The target is the laminin G-like domain of Neurexin 1 from Drosophila melanogaster.

Target sequence: DPVTFTTRESHLVLPPWETGKQSSISFKFRTKEPNGIIVLATGSKQPRAKNPVLIAIELLNGHIYIHLDLGSGASKVRASRRRVDDGDWHDLILRRNGRDAKVSVDGVWNDFRTPGDGTILELDGHMYLGGVGPAYNSVSWPAAIWTATLRQGFVGCLRDLVLSGKAIDIAAFARVQDSASVKPSC

Starting minibinder sequence: GVYEKIAEDKAAIRILSAAIERLIEEKKRAGGKRRREILETLIKLVMMYNNAQNSLREHREEAAQ

In silico complex, binder last:
């Protein structure tokens, strides 16, 4: 069932997203706001890696940006050709196999590849939807993820979240978290 | 068989639903550290519930073949 993130502070916390060499995420979203962090998940820095691992999906100036770092350097890709803050539903699919990833917004695919030799996305932190809320000070991310740095949460609707083939009932997570600002409807 | 697995999924869903409901009520009366601990437990239980629902769906589809 869909949920609505009603304010810049609204967010949901999910258990760590179990990933590895391959991973995928898809969802549908709707918004009239140009900026907001939709998904943020991080993992610990591996001893020999340059960076911690992370995945982030943000709206910036009406466009979807994907941030992906497998420990050897970040990739930042604009995934949408047109503005998607138009109040209509849009579909996002991201699939990854090792360093190779492809992302679709509304059926338009873009391929990209992360730098270096890191191929594993081990996300041992909590997964955040719609914002990071009170956990802001305990979560670390690169400053280049602009909406997370400015604490601009996503305002809009989210539905049909699938993580690596597993359908996620985001409304159930909303129900058990003390957030009047996340409604179990849209 | 598949019908036995369907029964197991249904039992897990019932148990998890009851546990979630009890903790939601307890959280209303808790504060501070205890409330955060209950929230962490609820997040885990909801994922277990979610997994059981996905499992049930898969087994029902298998049985319908």
């Amino acid at each position: 069932d869909p949920v609505t993130f009603t304010t810049r502070e609204s967010h949901l916390v999910l258990p760590p997203w179990e990933t590895g060499k391959q991973s995928s995420i898809s969802f549908k979203f709707r918004t009239k706001e140009p900026n907001g962090i939709i998904v943020l998940a991080t993992g610990s820095k591996q001893p020999r890696a340059k960076n911690p691992v992370l995945i982030a999906i943000e709206l910036l100036n009406g466009h979807i940006y994907i941030h992906l770092d497998l420990g050897s350097g970040a990739s930042k890709v604009r995934a949408s050709r047109r503005r998607v803050d138009d109040g209509d539903w849009h579909d996002l699919i991201l699939r990854r196999n090792g360093r190779d990833a492809k992302v679709s917004v509304d059926g338009v695919w873009n391929d990209f590849r992360t730098p270096g030799d890191g191929t594993i996305l081990e996300l041992d932190g909590h997964m955040y939807l719609g914002g990071v809320g009170p956990a802001y000070n305990s979560v670390s991310w690169p400053a280049a993820i602009w909406t997370a740095t400015l604490r601009q949460g996503f305002v809009g609707c989210l539905r049909d979240l699938v993580l690596s083939g597993k359908a996620i009932d985001i409304a159930a997570f909303a129900r058990v978290q003390d957030s009047a600002s996340v409604k179990p409807s849209c | 068989g598949v019908y036995e697995k369907i029964a197991e999924d249904k039992a897990a869903i019932r148990i998890l639903s009851a546990a979630i409901e009890r903790l939601i009520e307890e959280k209303k009366r808790a504060g501070g550290k205890r409330r955060r601990e209950i929230l962490e437990t609820l997040i885990k239980l909801v994922m277990m519930y979610n997994n059981a629902q996905n499992s049930l769906r898969e087994h029902r589809e298998e049985a319908a073949q």

All structures and outcomes below are computed with a structural model and have not been checked by measurement.

Problem: Tag the variant carrying R35->M, L39->G and M47->S as better, worse or tied in predicted binding against the baseline, the best design so far.

Solution: Far worse. These positions all lie on the binder's second helix. R35 forms a salt bridge with target D178 and L39 rests against target Q177, whereas M35 and G39 hold no lasting contact. M47 packs against the target's hydrophobic P15, I168 and F173, but the short, polar S47 only grazes P15 and F173. Binder K27 also loses its salt bridge to D178, and binder N51 its hydrogen bond to target K166. The damage is too widespread to assign to one mutation, and the starting design remains the baseline.

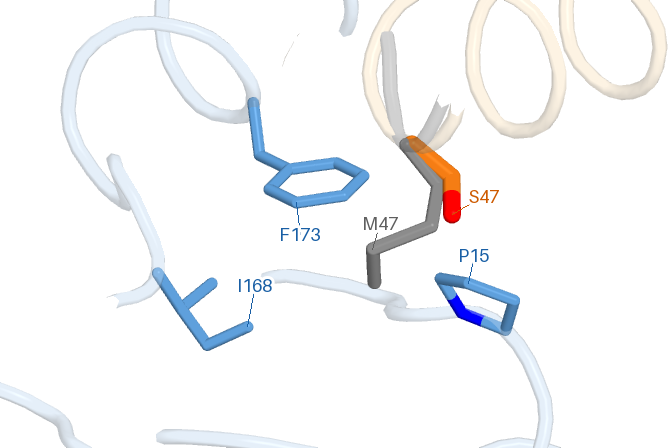
M47->S beside target P15, I168 and F173, with the old side chain in gray, the new one in orange and target residues in blue. Throughout, dashed lines are the polar contacts of just the one model drawn; the text counts only contacts that most of the models share.

Problem: Could you tell me whether V46->I, N50->D and N51->H together improve the binder's predicted affinity?

Solution: No, predicted affinity drops sharply. In the baseline's second helix, V46 packs against target A172, F173 and V176. N50 hydrogen bonds to the backbone of target loop residues A167 and D169 and leans on I168, while N51 packs and hydrogen bonds with target K166. The variant has no reliable modelled pose, so its contacts are unknown. Aspartate lacks asparagine's hydrogen bond donor and would bring a negative charge near D169, which may contribute.

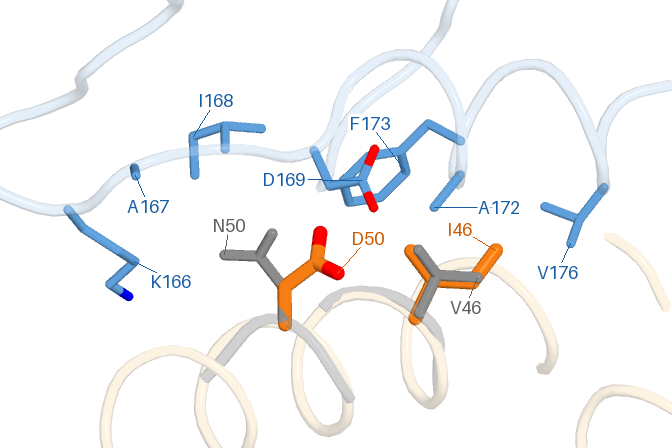
N50->D and V46->I, laid onto the earlier design's pose, near target K166 to D169, A172, F173 and V176.

Problem: Is the K27->R, E40->I, N50->T variant predicted to be worse at binding than the baseline, or does it match or beat it?

Solution: It is much worse. K27, on the binder's first helix, hydrogen bonds to the backbone of target V176 and pairs with D178, and binder E40 hydrogen bonds to target H126. Arginine keeps the positive charge, but isoleucine cannot replace E40's bond, and threonine has less reach than N50. The model again cannot place the binder with confidence, so these are only possible causes.

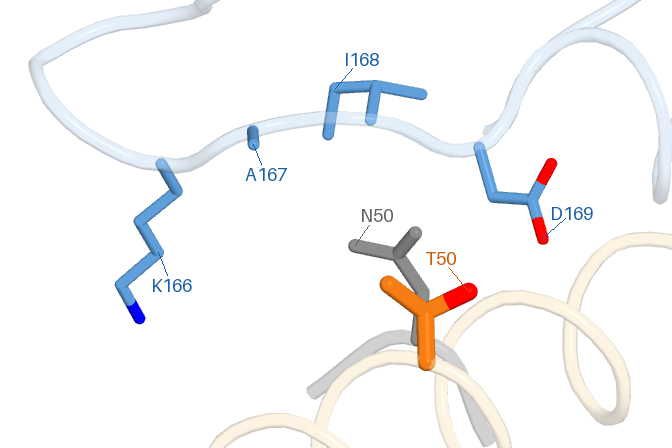
N50->T beside target K166, A167, I168 and D169.

Problem: Is predicted binding gained or reduced with K10->E and R36->A?

Solution: Gained. Neither binder position, 10 on the first helix or 36 on the second, keeps a stable contact with the target before or after, so contacts do not explain the result. The lower positive charge or an effect on the binder's own fold might matter. Both mutations enter the new baseline.

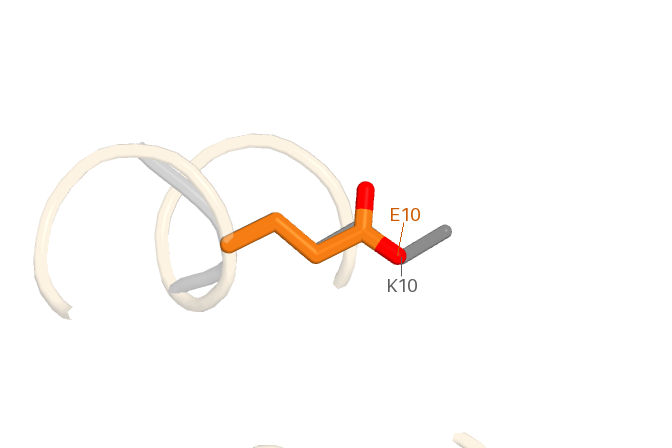
K10->E, with no target residue close enough to be drawn.

Problem: Tag the predicted binding of the E40->T, N50->S variant with one of: better, worse, tie.

Solution: Worse, by a wide margin. Binder T40 loses the hydrogen bond that E40 makes to target H126, probably because it is too short. S50 still bonds to the backbone of target A167 and D169, and binder N54 adds packing against A167, but binder N51 loses its hydrogen bond to K166. Keeping the backbone bonds at position 50 is evidently not enough to carry this pair.

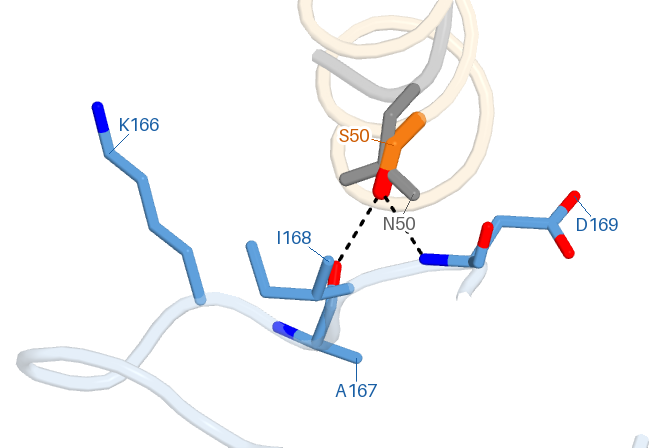
N50->S beside target K166, A167, I168 and D169.

Problem: Please tell me whether M47->A improves the predicted affinity of this binder for the target.

Solution: No, predicted affinity drops. Methionine's long, flexible side chain lies against target P15, I168 and F173, while alanine only brushes P15 and F173. Binder I43 also slips off target L14. New contacts with target D169, packing from binder N50 and a hydrogen bond from binder Q53, do not compensate. This mutation stands alone and agrees with the earlier serine variant, suggesting that the patch needs a sizeable nonpolar side chain.

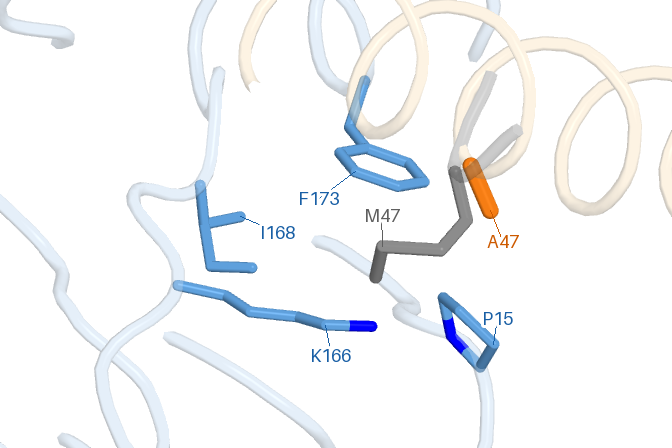
M47->A among target P15, K166, I168 and F173.

Problem: Is the V46->A, N51->D variant worse or better than the baseline in predicted binding?

Solution: It is worse. Binder A46 still touches F173 and V176 on the target's helix but no longer reaches A172. Binder D51 keeps its packing against target K166 and trades the hydrogen bond for a salt bridge. Lost hydrophobic packing may outweigh the new charge pair, although neither mutation is tested separately.

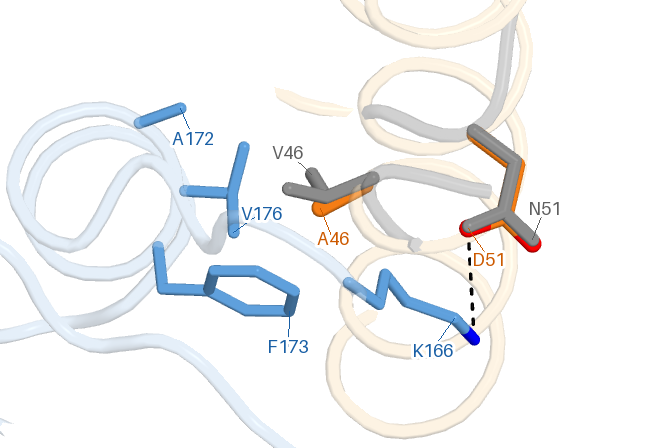
V46->A and N51->D with target K166, A172, F173 and V176.

Problem: Do I24->W and E40->S bring a gain or a reduction in predicted binding?

Solution: A reduction. On the binder's first helix, W24 packs against target V176 as I24 does, so the large ring finds no new partner. Binder S40 loses the bond to target H126, and the salt bridge between binder E21 and target R175 disappears. Tryptophan may disturb that neighbouring pair, but the missing H126 bond could also account for the drop.

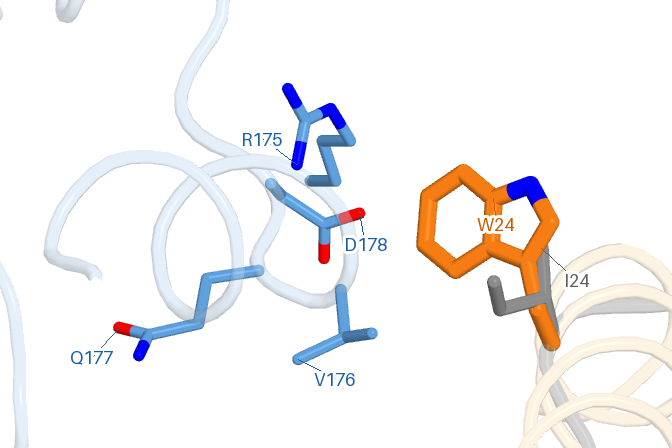
I24->W near target R175, V176, Q177 and D178.

Problem: Which tag fits the predicted binding of the V46->I, N50->Y variant: better, worse or tie?

Solution: Worse, and greatly so. No dependable pose emerges. Isoleucine adds bulk where binder V46 already meets target A172, F173 and V176, and tyrosine puts a large ring where binder N50 bonds to the loop backbone. Crowding is plausible, but V46->I appears only alongside changes to N50, so its own effect is unknown.

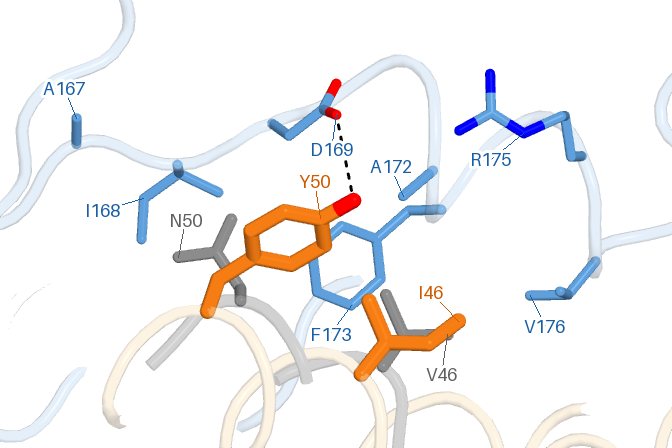
N50->Y and V46->I near target A167 to D169, A172, F173, R175 and V176.

Problem: Could you tell me whether I43->L improves predicted affinity?

Solution: Yes, predicted affinity improves. In the binder's second helix, I43 packs against target V13, L14 and P15. L43 keeps V13 and P15 and exchanges L14 for F173. Leucine is the same size but branches farther from the backbone, which seems to suit the space between the target's strand at V13 and its helix at F173. It is also generally more comfortable in a helix. L43 joins the baseline.

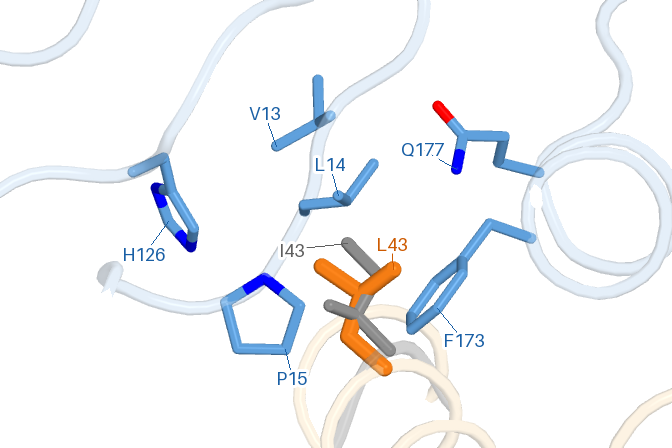
I43->L among target V13, L14, P15, H126, F173 and Q177.

Problem: Is the L39->M, N50->F variant predicted to bind worse than the baseline, comparably or better?

Solution: Far worse. Binder M39 preserves the packing against target Q177. Binder F50 lies against target I168, D169, A172 and F173, but its ring cannot make asparagine's hydrogen bonds to the A167 and D169 backbone. Binder K27 also loses its salt bridge to D178, and binder N51 its packing on K166. Broader nonpolar contact appears to be a poor trade for these interactions.

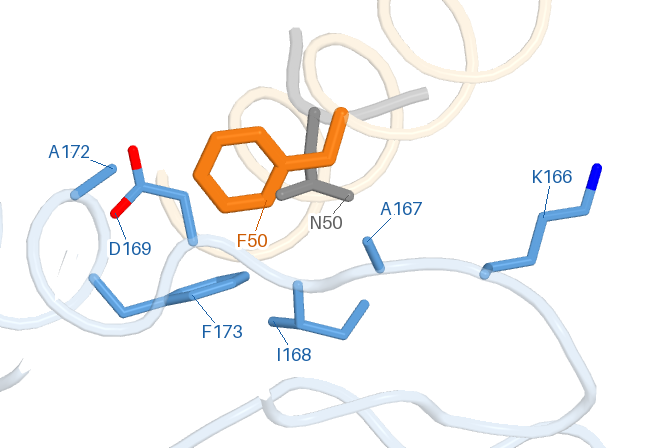
N50->F beside target K166 to D169, A172 and F173.

Problem: Is predicted binding gained or reduced with A19->I?

Solution: Neither; it is about the same. Position 19 on the binder's first helix has no persistent target contact as either residue, so the added hydrophobic bulk seems to have nothing to engage. The baseline keeps A19.

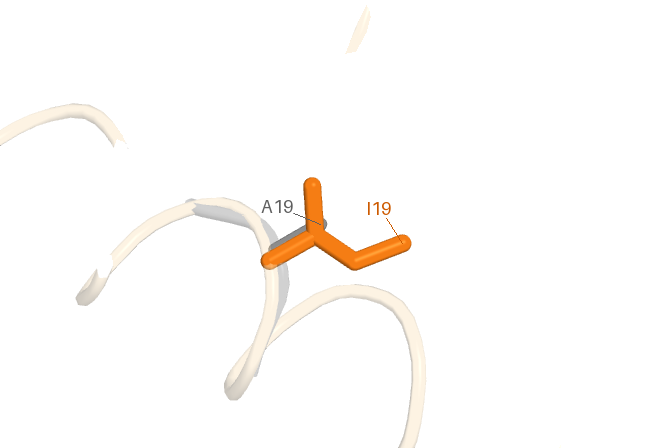
A19->I, with no target residue near enough to be shown.

Problem: Tag the I24->V, L43->H variant as better, worse or tied in predicted binding.

Solution: Much worse. Binder V24 still packs against target V176. Binder H43, however, gives up leucine's packing on V13, P15 and F173 and only skims V13, V176 and Q177. Binder E21, L39 and E40 lose their contacts with target R175, Q177 and H126, respectively. A polar ring in a hydrophobic site is the likelier cause, though the valine may contribute.

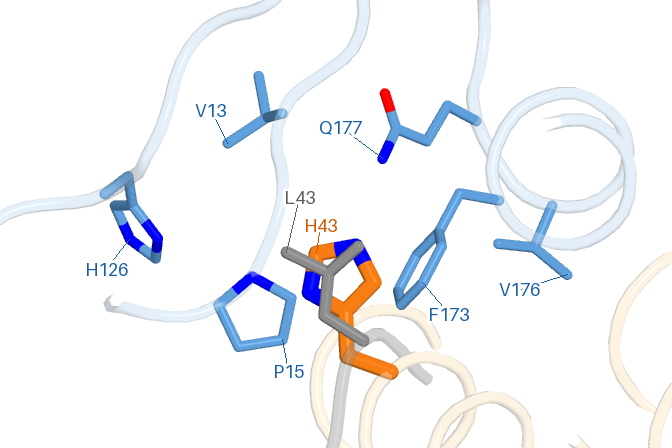
L43->H among target V13, P15, H126, F173, V176 and Q177.

Problem: Please tell me whether Y49->N, N54->L and R57->A together improve predicted affinity.

Solution: Yes, it improves. On the binder's second helix, positions 49 and 57 have no regular target partner before or after. N54 hydrogen bonds to the backbone of target A167, whereas L54 packs against A167 and K166. Lysine's long hydrocarbon stem and alanine's methyl group can suit a leucine, but the gain belongs to the set of mutations, and all three enter the baseline.

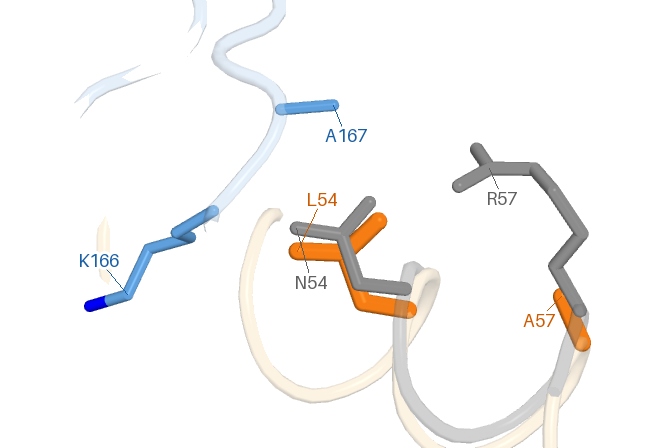
N54->L and R57->A near target K166 and A167.

Problem: Is the N50->Q, L54->F variant worse or better at binding than the baseline, as modelled?

Solution: It is far worse. Binder Q50 bonds to the backbone of target D169 and packs against that residue, but loses the bond to A167. Binder F54 leaves K166 and A167 and makes only glancing contact with target G165, while binder N51 stops packing on K166. Both replacements are larger and may fit this loop poorly. The baseline stands.

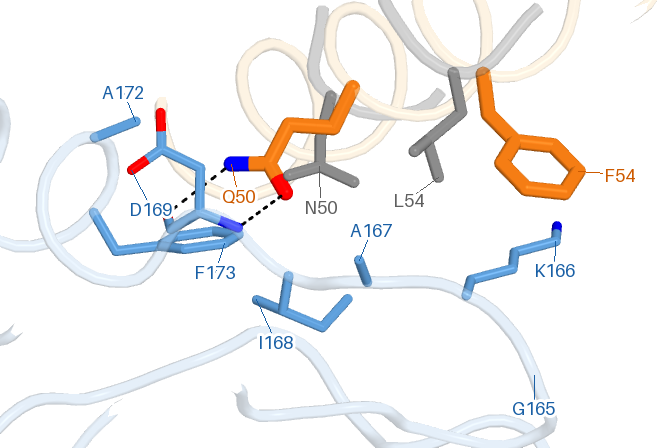
N50->Q and L54->F near target G165 to D169, A172 and F173.

The best design overall carries K10->E, R36->A, I43->L, Y49->N, N54->L and R57->A. It is predicted to bind far better than the starting design, with a confidently modelled interface.

Final sequence: GVYEKIAEDEAAIRILSAAIERLIEEKKRAGGKRRAEILETLLKLVMMNNNAQLSLAEHREEAAQ

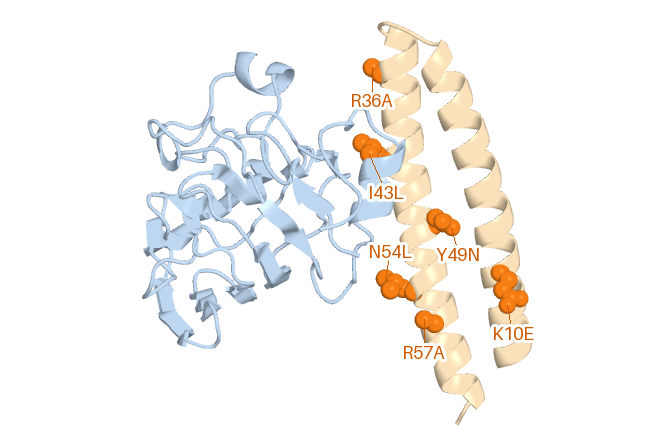
The final complex, with the target in pale blue, the binder in pale orange and side chains that differ from the start as orange spheres.

For this target, the predictions favor a helix that lays medium-sized nonpolar side chains over target V13, P15, I168, A172, F173 and V176. Binder L43, V46 and M47 cover this surface, with I24 and L42 also meeting V176 and L39 meeting Q177. Leucine is preferred to isoleucine at 43, and alanine appears too small at 47. Variants with histidine at 43, alanine at 46 or tryptophan at 24 also lose ground, though each carries another mutation.

Along the target's K166 to D169 loop, the predictions favor binder N50 bonding to the backbone, N51 engaging K166, and L54 packing against K166 and A167. Every variant that replaces N50, whether with a smaller, longer, acidic or aromatic residue, fares far worse, although always in company with other changes.

Around the edges, the favored design pairs binder E21 with target R175, binder K27 and R35 with target D178, and binder E40 with target H126. The predictions argue for preserving these polar partners, and against shrinking the hydrophobic core or placing aromatic rings against the loop.